# Side-chain replacements in an antibody Fv against Rbm12b1

Our target was mouse RNA-binding protein 12B-A (Rbm12b1).

Target sequence: FYVHLKNLSLNTNKRDLRNLFRDTDLTNDQIKFVYKDERRTRYAFVMFKNQKDYNTALGLHKTVLQYRPVLIDPVSR

Starting Fv, numbered sequentially along each chain: VH: QVQLVQSGAEVKKPGASVKVSCKGSGYEFTDEYMHWVRQAPGQRLEWIGEINPSSGYTKYNQKFKGRVTLTVDISASTAYMELSSLRSEDTAVYYCARDEGYYDAFDIWGQGTLVTVSS VL: DVVMTQSPLSLPVTPGEPASISCRSSQSLVYSDDNTYLNWYLQKPGQSPQLLIYGVSNRFSGVPDRFSGSGSGTDFTLKISRVEAEDVGVYYCMQGTRYPETFGQGTKVEIK

All the structures and binding outcomes here were computed, and none was measured.

## Step 1: VL E101→F

With VL E101→F, predicted binding stayed about where it was. The glutamate, in CDR-L3, had no lasting contact with the target, and phenylalanine only grazed target K36. Hydrogen bonds appeared elsewhere, from VH Y102 to target N7 and from VL Y31 to target D37, but brought no evident benefit. The starting design remained the parent, our best so far.

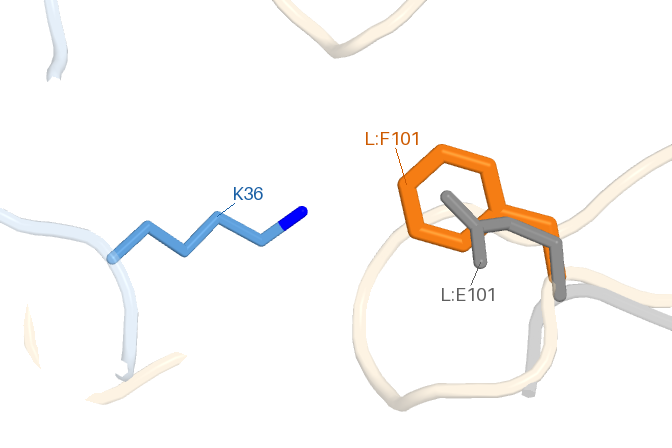
VL E101→F beside target K36, with the old side chain gray, the new one orange and the target blue. Each close-up shows one of several predicted models, with close polar atoms joined by dashes; the description keeps to bonds found in a majority of the models.

## Step 2: VL E101→M

The model suggested that VL E101→M left affinity essentially unchanged. Flexible methionine, like glutamate, never settled against the target, although VH E28 now rested on target Y67. Apparently, removing the charge here was not enough, and the parent stayed.

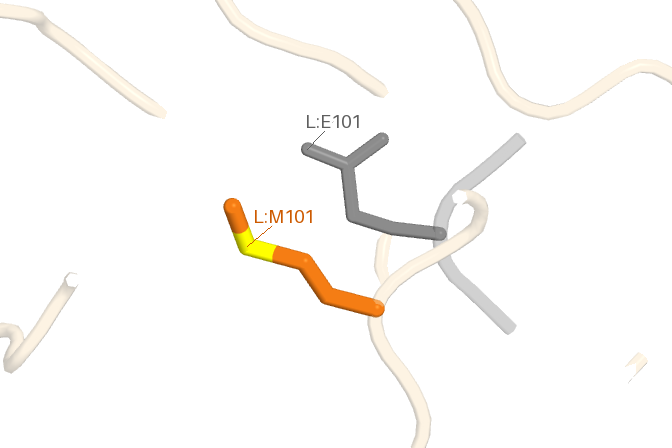
VL E101→M, with no target residue near enough to draw.

## Step 3: VH Y33→E

VH Y33→E deserved a look because it severely impaired predicted binding. This CDR-H1 tyrosine had lain against target L10 and R39 and hydrogen-bonded to the backbone of target R40. The glutamate variant could not be placed reliably, so we had no new contacts to read. An acid might seem a natural partner for those arginines, but it probably could not replace the ring's surface and reach. The tyrosine stayed.

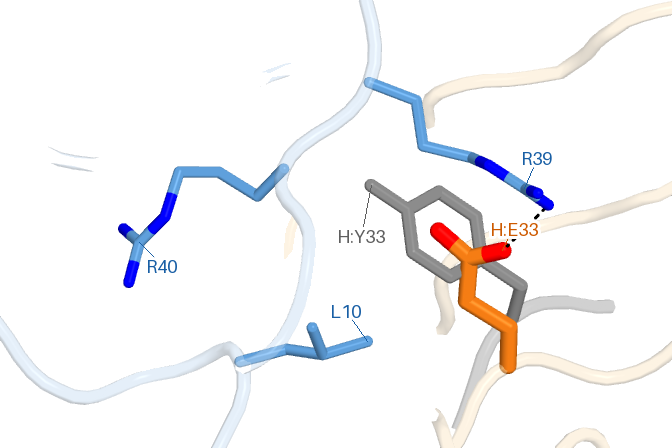
VH Y33→E with target L10, R39 and R40.

## Step 4: VL E101→Y

Benchmarked against the parent, VL E101→Y ranked higher for predicted binding, and it was carried forward. Where glutamate had made no stable contact, tyrosine brushed target K36 and R39. Meanwhile, VH D104 came to rest against target R39, and VH Y102 hydrogen-bonded to target N7.

Recall that phenylalanine had also produced that N7 bond, without a gain. The comparison hinted that the hydroxyl mattered, perhaps by suiting the polar surroundings, but such light contacts did not fully explain the result.

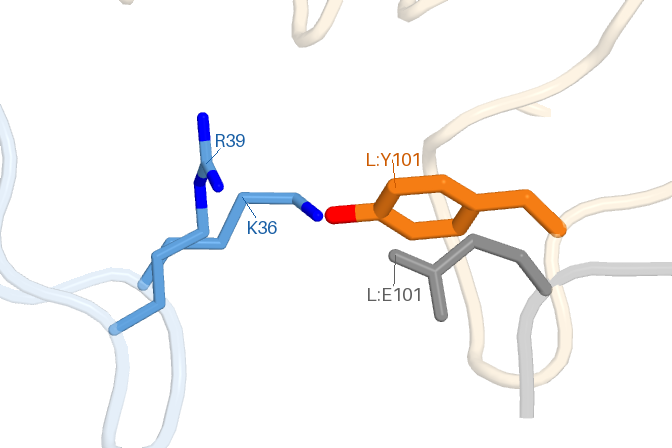
VL E101→Y with target K36 and R39.

## Step 5: VH Y57→M

Modelled binding after VH Y57→M remained comparable. In CDR-H2, the tyrosine had covered target E38 and R39, whereas methionine reached only E38. VH D104 also lost its packing against target R39. A new salt bridge from VH K59 to target E38 may have offset those losses. The parent was kept.

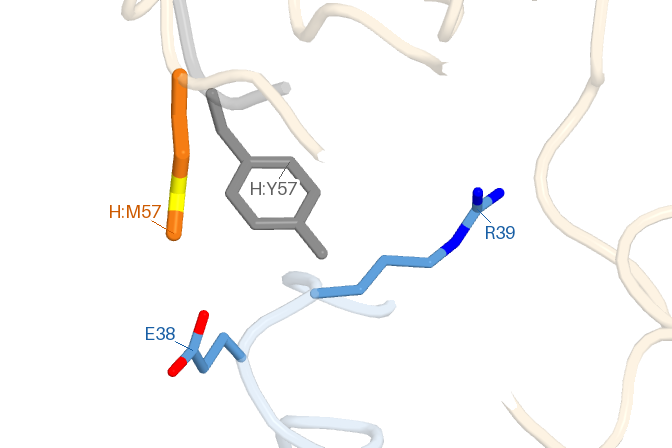
VH Y57→M with target E38 and R39.

## Step 6: VH S54→A

The VH S54→A variant was predicted to bind about as tightly as the parent, and it was not adopted. Serine and alanine at this CDR-H2 position both merely skimmed target L10 and N11, so the hydroxyl seemed to contribute little in this parent.

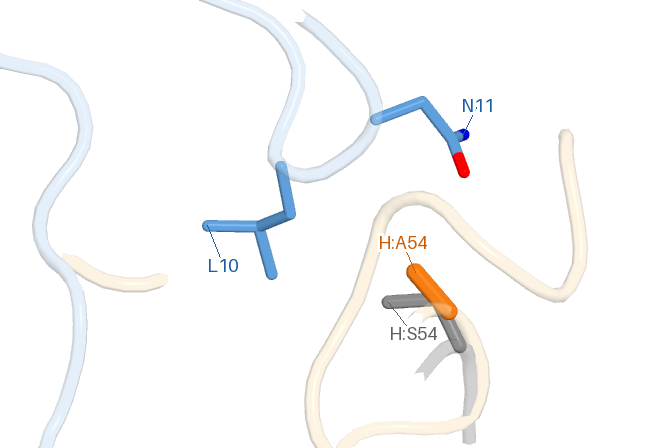
VH S54→A with target L10 and N11.

## Step 7: VH Y57→Q

With VH Y57→Q, binding was expected to suffer. Glutamine traded the ring's packing on target E38 and R39 for a glancing touch of E38, and VH Y102 lost its hold on target N7 and R42. New contacts, including the bridge from VH K59 to target E38, evidently did not compensate. A polar amide probably offered a poorer packing surface than either tyrosine or methionine. The parent stood.

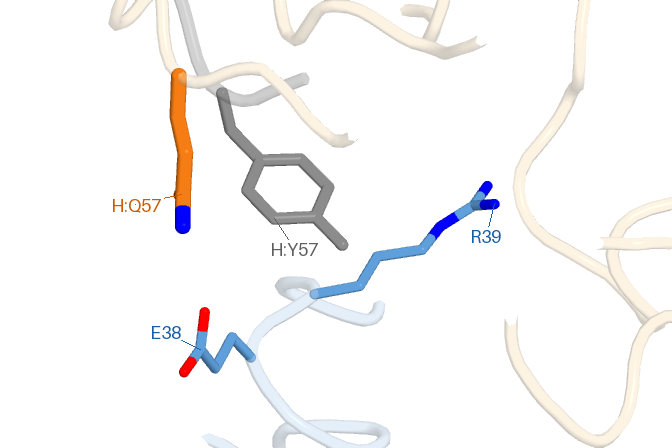
VH Y57→Q with target E38 and R39.

## Step 8: VH Y57→W

The model suggested that VH Y57→W raised affinity, and this variant became the parent. Like tyrosine, tryptophan lay across both target E38 and R39. VH K59 again bridged to target E38, but it had done so with methionine and glutamine too, so that alone could not explain the gain. More likely, the broader ring covered these long side chains better; aromatic faces are good partners for arginine.

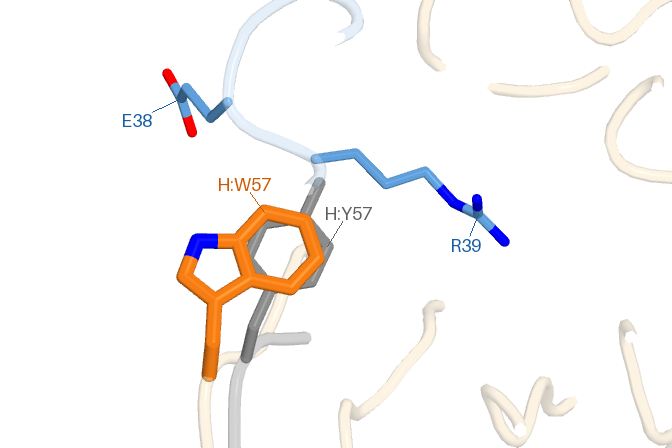
VH Y57→W with target E38 and R39.

## Step 9: VH E32→D

VH E32→D was instructive because it hardly moved predicted binding. The CDR-H1 glutamate had formed a salt bridge with target R42, and the shorter aspartate paired with both R42 and R68. Next door, VH D31 gained packing on target R68 but lost its hydrogen bond to the target L10 backbone, while VH Y102 slipped off target R42. These changes may have cancelled out, and the parent was retained.

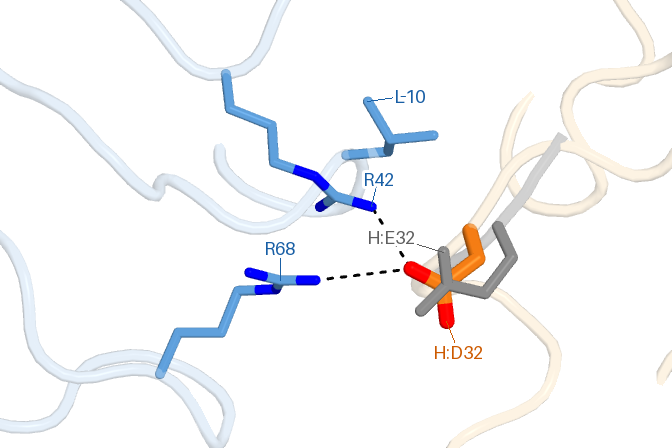
VH E32→D with target L10, R42 and R68.

## Step 10: VL G96→N

Set against the parent, VL G96→N ranked lower for computed binding and was dropped. This CDR-L3 position kept its backbone hydrogen bond to target K36, but contacts shifted elsewhere. VH E100 exchanged its backbone bond to target R42 for a salt bridge with R68, VH Y102 lost its bond to target N7, and VH K59 parted from target E38. Adding a side chain may have disturbed the neighboring loops.

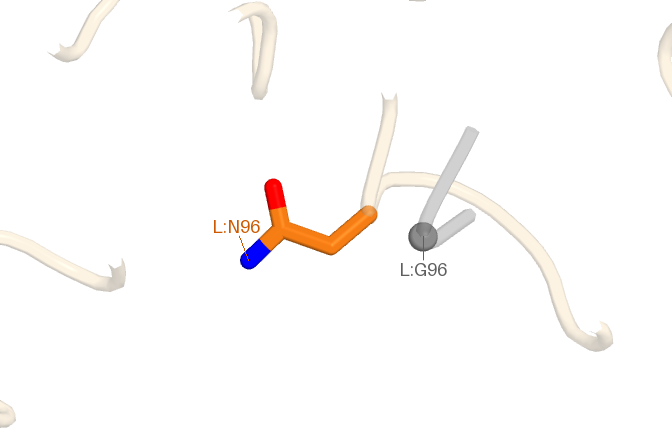
VL G96→N, with no target residue near enough to draw.

## Step 11: VH E32→Y

Predicted binding after VH E32→Y improved, and the replacement joined the parent. Notice the trade: a salt bridge with target R42 gave way to a hydrogen bond with target R68. VH D31 also settled against R68, as it had with aspartate at VH 32. With VH D31 already pairing with both arginines, a polar aromatic may have been more useful than another acid.

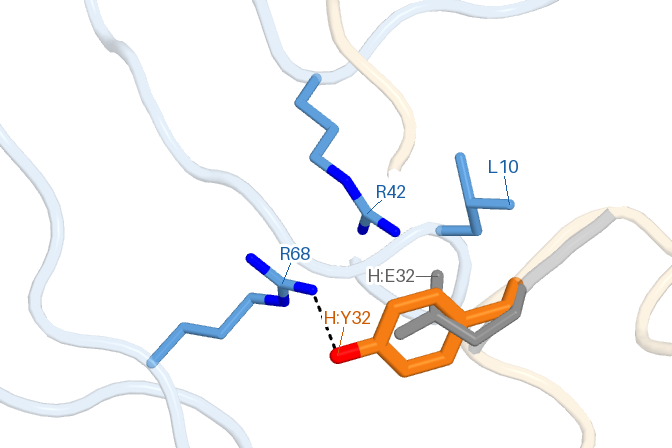
VH E32→Y with target L10, R42 and R68.

## Step 12: VL G96→Y

The VL G96→Y variant was computed to bind less tightly than the parent. Locally it looked attractive, since tyrosine kept the backbone bond to target K36 and added both packing and a hydrogen bond with target R39. But VH Y102 lost its bond to target N7 and its packing on R42, and VH D31 no longer leaned on target R68. As with asparagine, extra bulk seemed to carry a cost elsewhere, so glycine stayed.

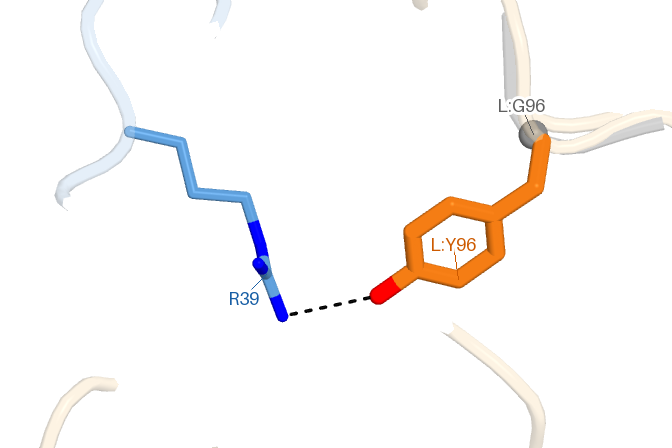
VL G96→Y with target R39.

## Step 13: VL Y31→L

With VL Y31→L, predicted binding was badly compromised. The CDR-L1 tyrosine had rested on target K36 and D37, hydrogen-bonding to both the backbone and side chain of D37. Leucine, shorter and without a hydroxyl, kept only the K36 contact. Losing the grip on D37 probably drove much of the decline, and the parent was unchanged.

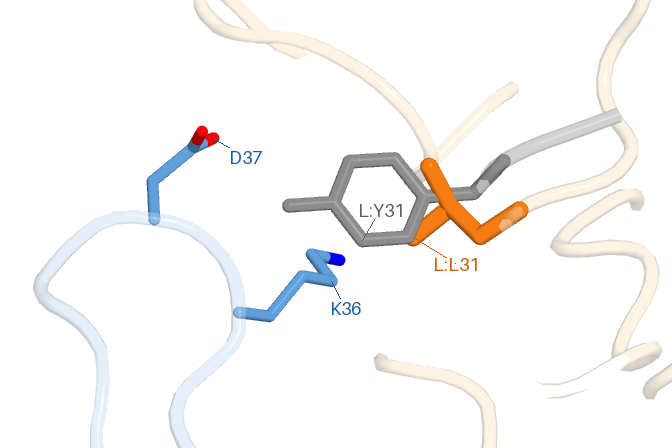
VL Y31→L with target K36 and D37.

## Step 14: VH D99→W

The model suggested that VH D99→W left affinity roughly where it was. At this CDR-H3 position, a salt bridge to target R39 became packing against the same arginine. Among other shifts, VH E100 gained a salt bridge to target R42 and VH D104 lost one to target K36. The exchange seemed about even, and it was not carried forward.

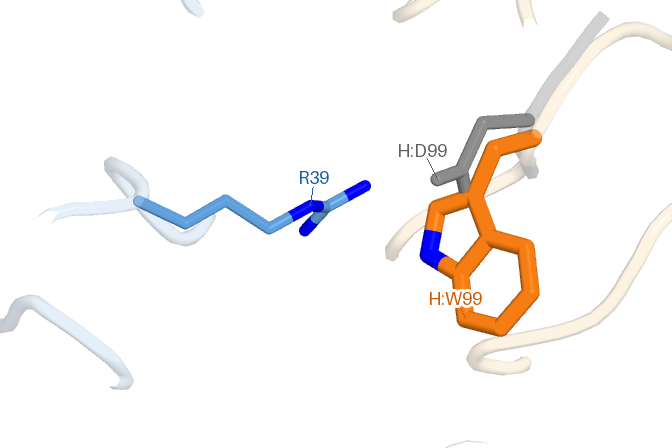
VH D99→W with target R39.

## VH E32→Y / VH Y57→W / VL E101→Y

The best design carried these three replacements. It ranked far above the start for predicted binding, with moderate confidence in its modelled interface.

Final sequence: VH: QVQLVQSGAEVKKPGASVKVSCKGSGYEFTDYYMHWVRQAPGQRLEWIGEINPSSGWTKYNQKFKGRVTLTVDISASTAYMELSSLRSEDTAVYYCARDEGYYDAFDIWGQGTLVTVSS VL: DVVMTQSPLSLPVTPGEPASISCRSSQSLVYSDDNTYLNWYLQKPGQSPQLLIYGVSNRFSGVPDRFSGSGSGTDFTLKISRVEAEDVGVYYCMQGTRYPYTFGQGTKVEIK

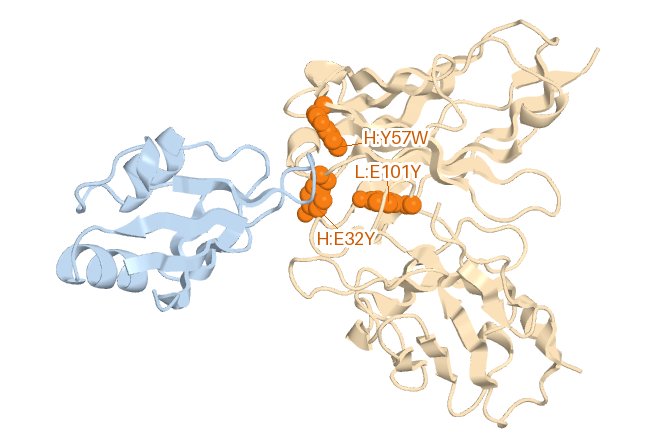
The whole final complex, with the target pale blue, the binder pale orange and the side chains that differ from the start as orange spheres.

## What this target wants from a binder

The predictions favored a mix of acids and aromatics against the target's largely basic loops. VH D31 paired with target R42 and R68, VH E50, D99 and D104 gathered around target R39, and VH D104 also reached target K36. VH Y33 and VL Y31 supplied tyrosines that combined packing with bonds to the target backbone, while VH Y102 lay against target N7, R42 and Y43.

Around that core, the model preferred tryptophan at VH 57, tyrosine at VH 32 and VL 101, and glycine at VL 96. It tolerated alanine at VH 54 and tryptophan at VH 99. It disfavored giving up the tyrosines at VH 33 and VL 31, placing a polar amide at VH 57, or adding bulk at VL 96, even when that bulk made new contacts of its own.